# Mutations of a minibinder against a DUF7665 domain-containing protein

Target, a DUF7665 domain-containing protein from Burkholderiaceae (possibly one domain of it): MATGVMTPDERAFRGDLRKAPFMLGELEGRWKLESLEWPNALIDVTARDGLPYRLRFDLTNYPAAPPTARLWSRVENAALAPGLFPRSITGSGRVKDVFRTDWMNGTALYLPCDRTALAGHESWLQQMPSKRWQPSVGITHYLELVHELLNCPDYAPPAGA

Starting binder, 84 residues: EEEDESEAELIRRIEALLKKLAPKVHRYLKRKAGGDGGFTEDDRREIRELILEILEEIQKSDNEEYLGRVEKRIAQLAAEVFRR

The site was a mostly helical patch of the target, where nonpolar Ala20, Met23, Leu24 and Leu27 lay between Lys19, in a loop, and Glu28. From the binder's helix 2, Leu52 and Leu55 covered much of this patch, Gln59 rested against Lys19, and Arg48 formed a salt bridge with Glu28, although it also lay near the target's like-charged Arg30. From helix 3, Glu71 met Met23, Ala78 met Leu27, and Phe82 met Leu27 and Glu28.

All structures and binding effects described here were computed, not measured. Each round mutated the working design, meaning the best binder up to that point, and was compared with it.

## Round 1: L55N/E71V/I74V

Carrying L55N/E71V/I74V, the design was predicted to be a far weaker binder and was dropped. Binder Leu55 had covered target Ala20, Met23 and Leu24, while Glu71 had contacted Met23 and Ile74 had grazed Leu27. The variant could not be placed reliably on the target. Polar asparagine would be a poor match for the nonpolar surface under position 55, but the three effects could not be separated.

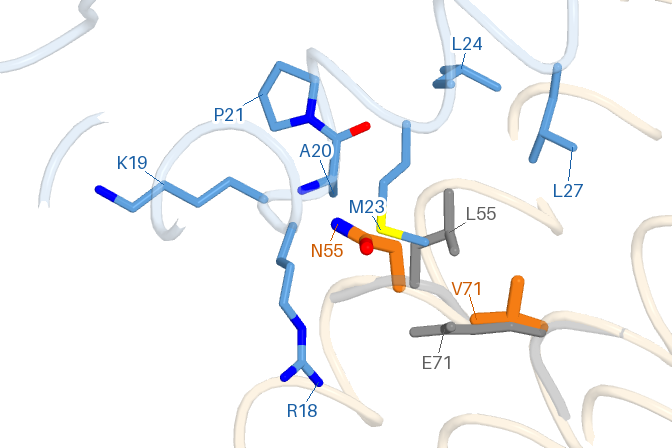
L55N and E71V overlaid on the earlier pose near target Ala20, Met23, Leu24 and Leu27, with old side chains gray, new ones orange and target residues blue. Throughout, dashed lines are the polar contacts of just the one model drawn; the discussion ignores those that don't recur across predictions.

## Round 2: L67M/I74E/F82Y

The sequence containing L67M/I74E/F82Y was expected to bind much more loosely and was set aside. In helix 3, Leu67 and Ile74 had lightly touched target Arg18 and Leu27, respectively, and Phe82 had rested on Leu27 and Glu28. No dependable binding geometry emerged. Adding a carboxylate and a hydroxyl near Leu27 may have been costly, since such groups resist leaving water, though neither was tested alone.

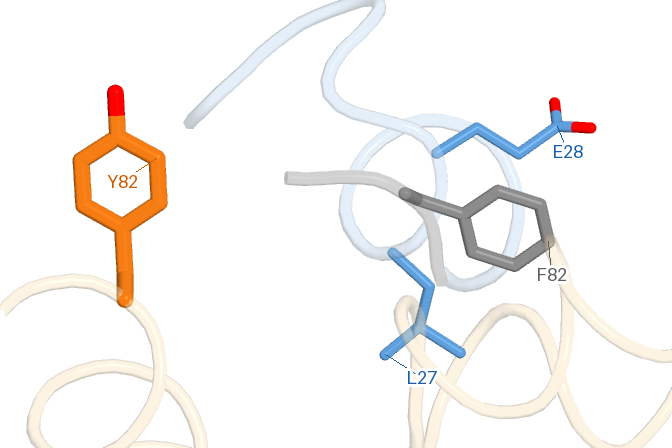
F82Y superposed on the earlier pose, with target Leu27 and Glu28.

## Round 3: R83F

With R83F in place, the binder was predicted to bind about as before, so Arg83 stayed. Neither side chain made lasting contact with the target from this loop near the binder's C terminus, which probably explained the indifference.

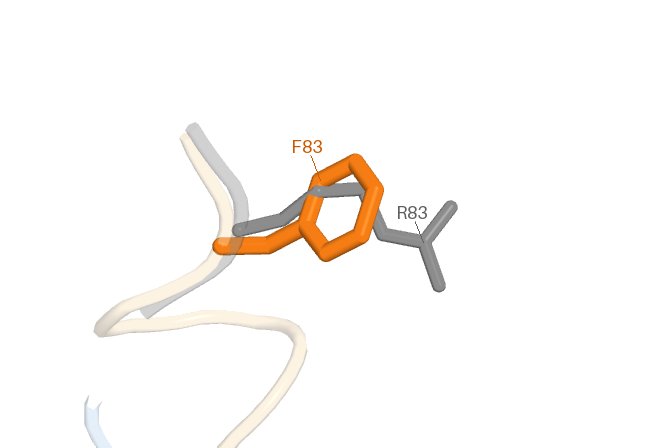
R83F, with no target residue near enough to draw.

## Round 4: I51L

Predicted engagement of the target by the I51L variant intensified, and it became the working design. Ile51, in helix 2, had only brushed target Leu24 and Leu27, whereas leucine packed against Leu24. Binder Leu55 also gained contact with Leu27, while Phe82 lost it. Leucine branches farther from the backbone than isoleucine and favors helices, so it may have fitted this nonpolar surface better without adding bulk.

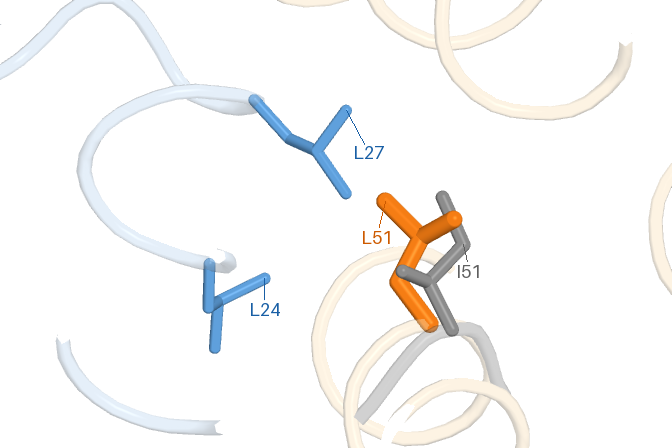
I51L beside target Leu24 and Leu27.

## Round 5: Y28F

On assessment, Y28F performed like the working design in predicted binding and was not retained. Binder position 28, in helix 1, had no persistent target contact with or without its hydroxyl.

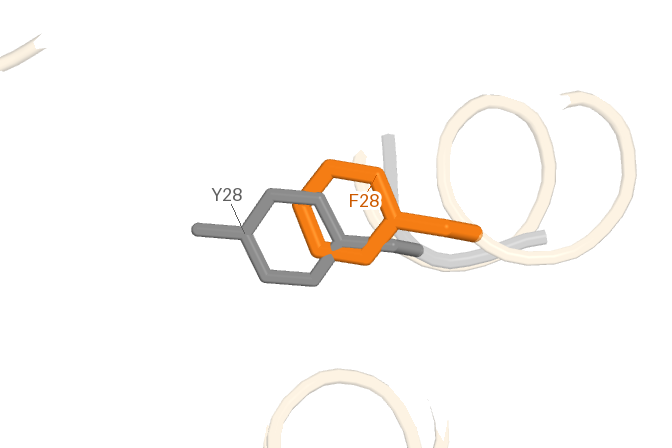
Y28F, with no target residue within drawing range.

## Round 6: E71D

Carrying E71D, the design was probably a much weaker binder and was rejected. In the working design, Glu71 of helix 3 formed a salt bridge with target Arg18; with aspartate, the model of the complex was unreliable. Aspartate keeps the charge but is one methylene shorter and less suited to helices. Charge alone thus appeared insufficient, and reach may have mattered.

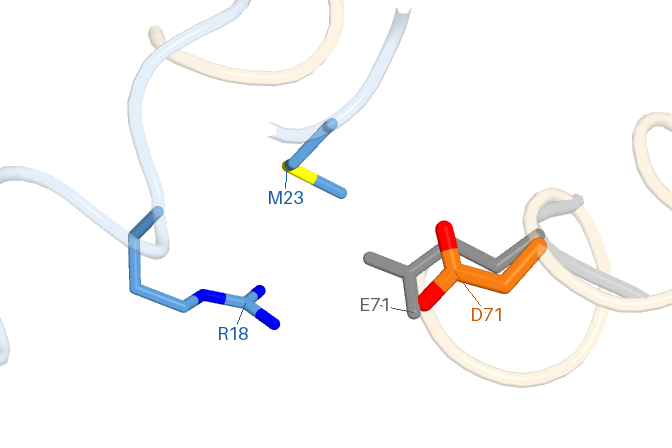
E71D laid onto the earlier pose, with target Arg18 and Met23.

## Round 7: E56D

The sequence containing E56D bound more loosely in the prediction, and Glu56 was kept. Both residues only skimmed target Ala20, so the contacts did not explain the loss. Aspartate's lower helix propensity may have unsettled helix 2, which supplied much of the interface.

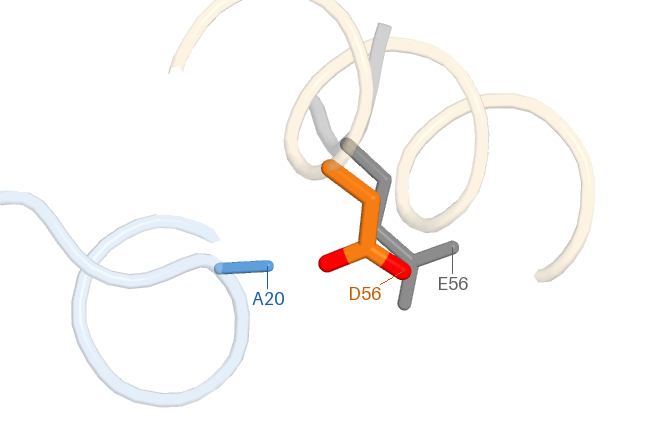
E56D next to target Ala20.

## Round 8: E5P

Once E5P was introduced, modelled binding remained much the same, and the mutation was not carried forward. Position 5 lay in the binder's N-terminal loop and made no steady target contact as either residue, so proline's rigidity presumably had little to disturb.

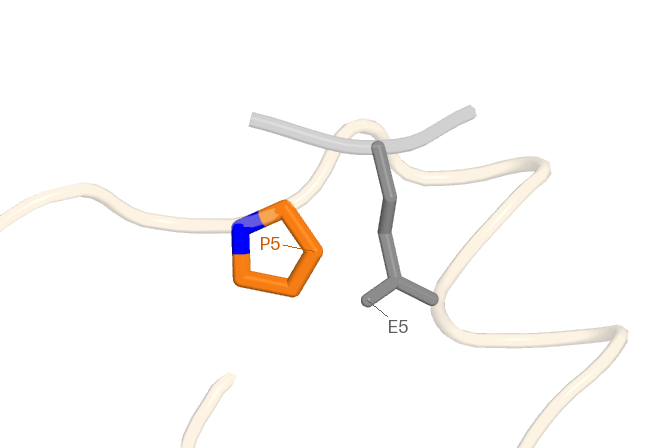
E5P, with no target residue close enough to show.

## Round 9: E71V

Computed engagement by the E71V variant waned, and Glu71 was retained. The salt bridge to target Arg18 gave way to valine packing on Met23, and binder Gln59 gained a contact with Ala20. These nonpolar contacts apparently did not repay the lost ion pair. The setback was smaller than in round 1, suggesting that L55N, I74V or both had added to that loss.

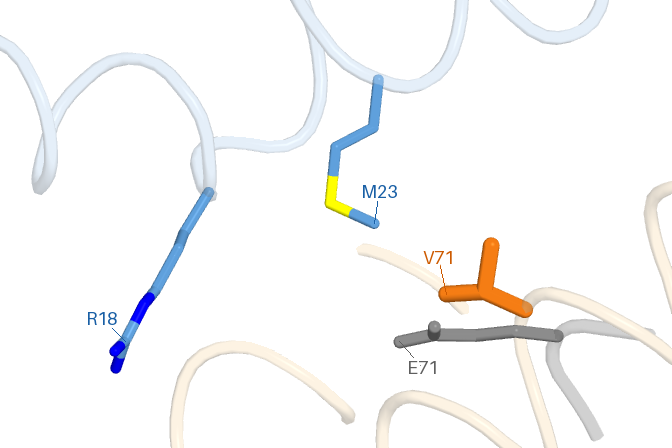
E71V with target Arg18 and Met23.

## Round 10: L52F/A75K/F82H

When assessed, L52F/A75K/F82H was predicted to underperform the working design by a wide margin and was discarded. Binder Leu52 had lain against target Ala20 and Leu24, Ala75 had grazed Leu27, and Phe82 had contacted Glu28. The variant had no trustworthy pose. A long, charged lysine near Leu27 or a more polar ring at position 82 could have interfered, but no single mutation could be blamed.

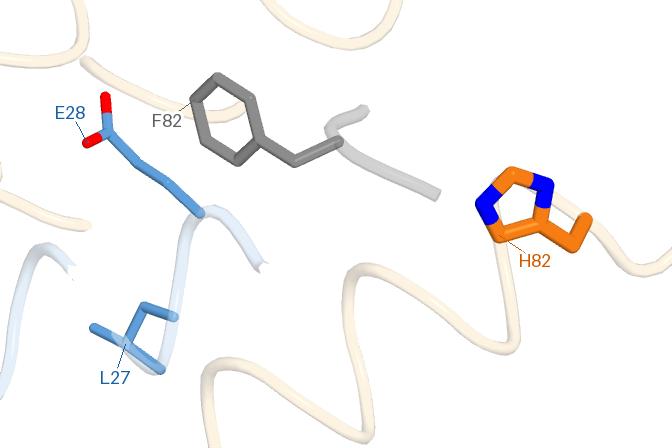
F82H overlaid on the earlier pose, with target Leu27 and Glu28.

## Round 11: R48I/L55M/Q59T

Carrying R48I/L55M/Q59T, the design was expected to be a far weaker binder and was not kept. All three positions lay along helix 2. Arg48 had paired with target Glu28, Leu55 had spanned Ala20, Met23, Leu24 and Leu27, and Gln59 had met Lys19 while hydrogen bonding to the Arg18 backbone. The variant's placement was uncertain. Isoleucine cannot form a salt bridge and threonine has less reach than glutamine, so both ends of the interface may have loosened together.

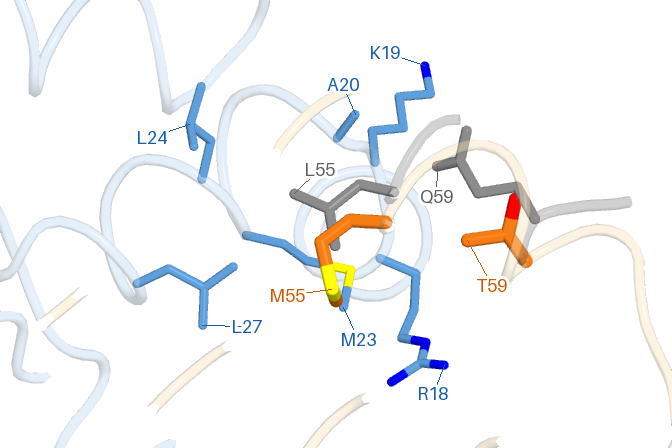
L55M and Q59T superposed on the earlier pose near target Arg18, Lys19, Ala20, Met23, Leu24 and Leu27.

## Round 12: R48A/L55R/E71S

The sequence containing R48A/L55R/E71S was predicted to bind far more loosely and was abandoned. It removed the binder's partners for the salt bridges to target Glu28 and Arg18, and put a charge where Leu55 had covered the nonpolar center. No reliable complex was obtained, and any of these changes could have contributed.

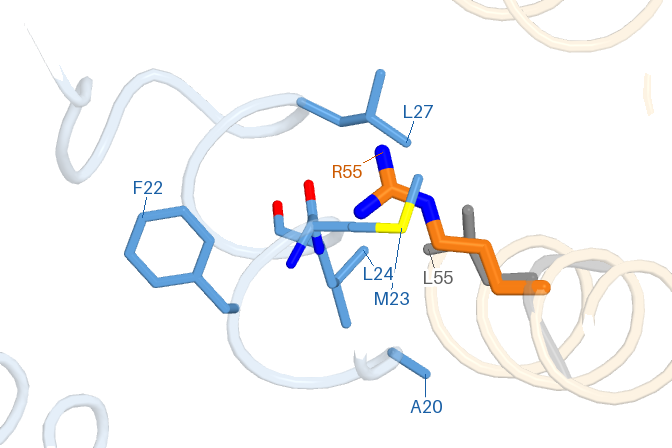
L55R laid onto the earlier pose among target Ala20, Phe22, Met23, Leu24 and Leu27.

## Round 13: E71F

With E71F installed, the binder was computed to bind more loosely, and glutamate again stayed. Phenylalanine lay against target Met23 and Leu27, but the salt bridge to Arg18 was gone. Taken with aspartate and valine, this suggested that position 71 needed both negative charge and sufficient length.

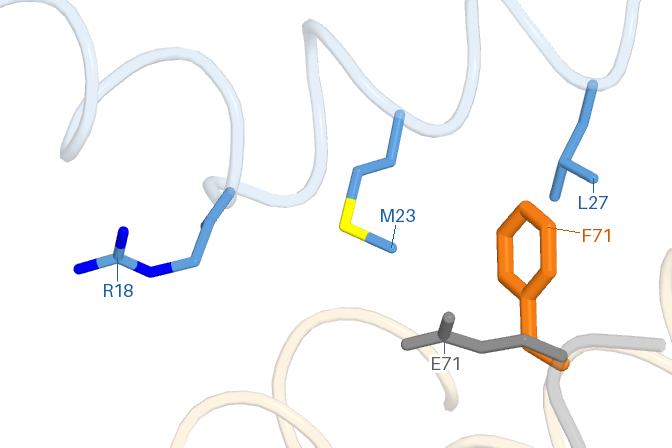
E71F with target Arg18, Met23 and Leu27.

## Round 14: I58R

Modelled engagement by the I58R variant strengthened, making it the new working design. Ile58, in helix 2, had made no lasting target contact. Arginine hydrogen bonded to the backbone of target Arg18 and packed on Met23. Its long aliphatic stem and hydrogen-donating tip suited this boundary between nonpolar and polar surface, apparently outweighing the nearby positive charge of Arg18.

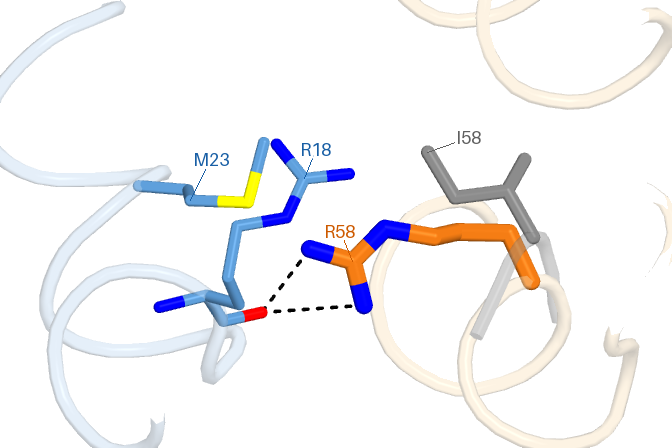
I58R beside target Arg18 and Met23.

## Round 15: R58E

On evaluation, R58E fell far below the working design in predicted binding, so Arg58 remained. The contacts with target Arg18 and Met23 gave way to a complex that could not be modelled with confidence. Although opposite in charge to Arg18, glutamate cannot donate a hydrogen bond to a backbone carbonyl, and it might also have repelled the binder's own Glu71.

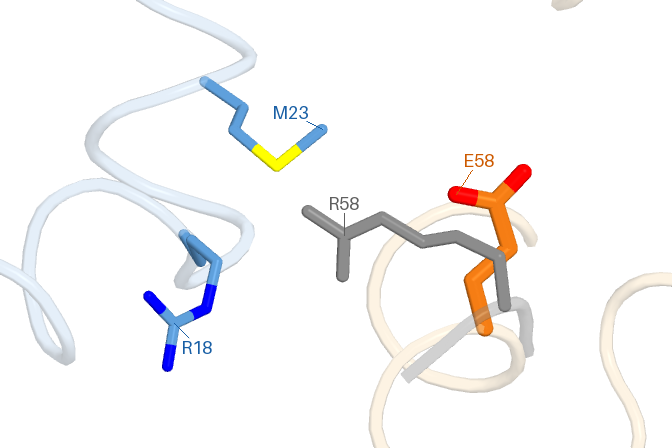
R58E with target Arg18 and Met23.

## Round 16: R48W

Carrying R48W, the design was probably a far weaker binder and was rejected. Binder Arg48 had lain across target Leu24 and formed a salt bridge with Glu28, whereas the variant had no well-defined pose. Tryptophan offers nonpolar surface but is bulky and uncharged. This single mutation supported a role for the salt bridge, which R48I and R48A had also precluded, though a steric clash remained possible.

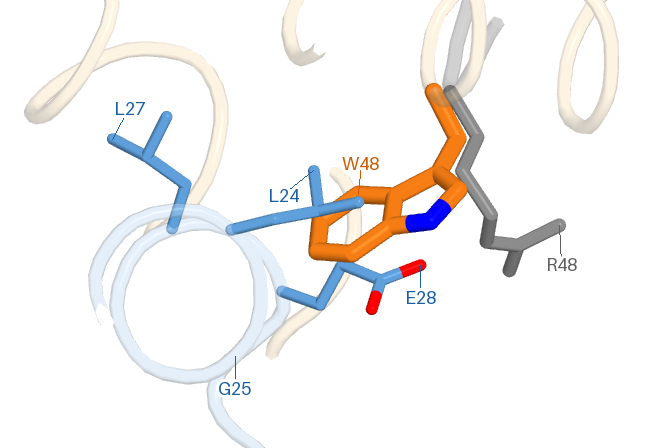
R48W overlaid on the earlier pose near target Leu24, Gly25, Leu27 and Glu28.

## Round 17: L52F/N63D/L67V

The sequence containing L52F/N63D/L67V was predicted to bind more tightly and became the working design. Binder Leu52 had by now contacted only target Leu24, whereas phenylalanine covered Ala20, Pro21 and Leu24. Loop position 63 stayed out of steady contact, and Val67 grazed Arg18, which Leu67 had not consistently reached. Elsewhere, Leu55 lost Leu27, Arg58 lost Met23, and Gln59 lost a hydrogen bond to the Ala20 backbone.

The broader aromatic contact was a plausible source of the gain, but it was never isolated. L52F had also appeared in round 10, so its effect probably depended on, or was masked by, the other substitutions present.

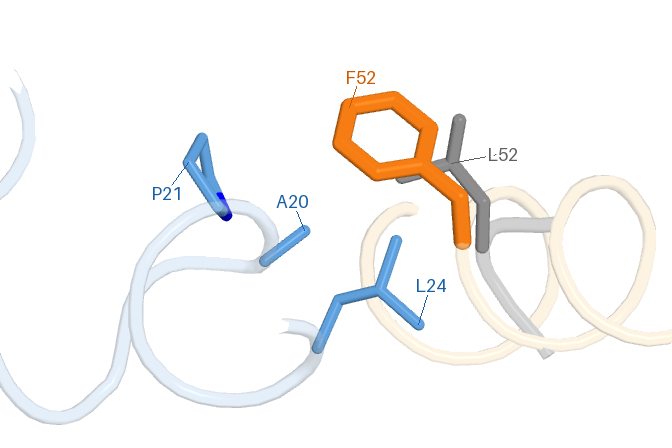
L52F against target Ala20, Pro21 and Leu24.

## Round 18: A16Q

Once A16Q was made, the binder was expected to bind much as before, and Ala16 was kept. Neither residue at this helix 1 position made sustained contact with the target.

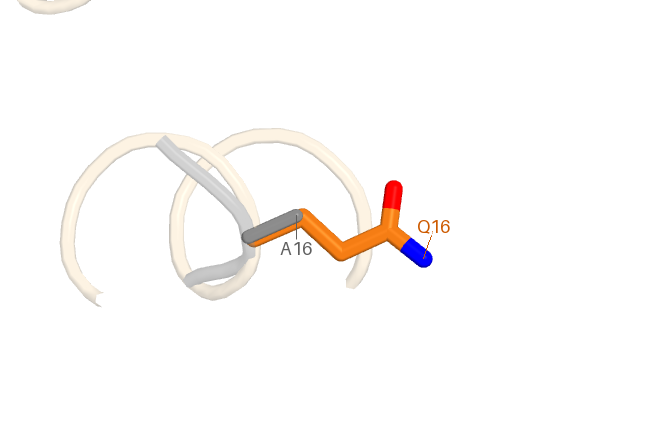
A16Q, with no target residue near enough to appear.

## The final design and the target's preferences

The best design overall came from round 17 and carried I51L/L52F/I58R/N63D/L67V. It was predicted to bind far better than the starting design, with a confidently modelled interface.

Final binder: EEEDESEAELIRRIEALLKKLAPKVHRYLKRKAGGDGGFTEDDRREIRELLFEILEERQKSDDEEYVGRVEKRIAQLAAEVFRR

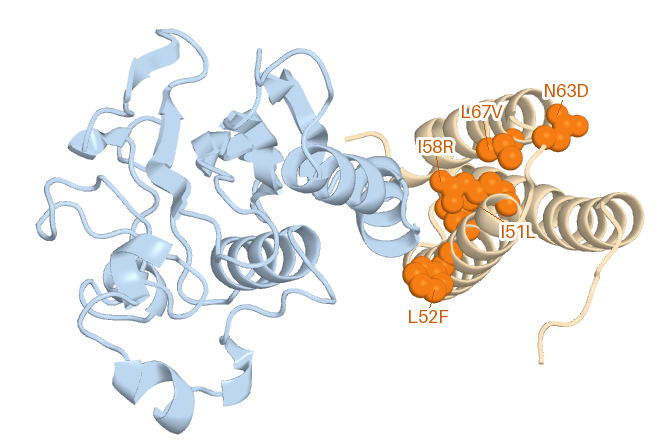
The whole final complex, with the target pale blue, the binder pale orange and side chains that differ from the start as orange spheres.

The predictions favored a nonpolar center on binder helix 2, with Leu51 on target Leu24, Phe52 across Ala20, Pro21 and Leu24, and Leu55 over Ala20, Met23 and Leu24. From helix 3, Ile74 and Ala78 covered Leu27, and Phe82 rested on Glu28. Around this center they favored long polar side chains: binder Arg48 paired with target Glu28, Glu71 paired with Arg18, Arg58 hydrogen bonded to the Arg18 backbone, and Gln59 lay against Lys19.

They disfavored trading either salt bridge for hydrophobic contact, shortening Glu56 or Glu71 to aspartate, and placing glutamate at position 58. Polar or charged replacements at 55, 74, 75 and 82 also accompanied large predicted losses, although only in combinations. Mutations away from the interface, at 5, 16, 28 and 83, made little predicted difference.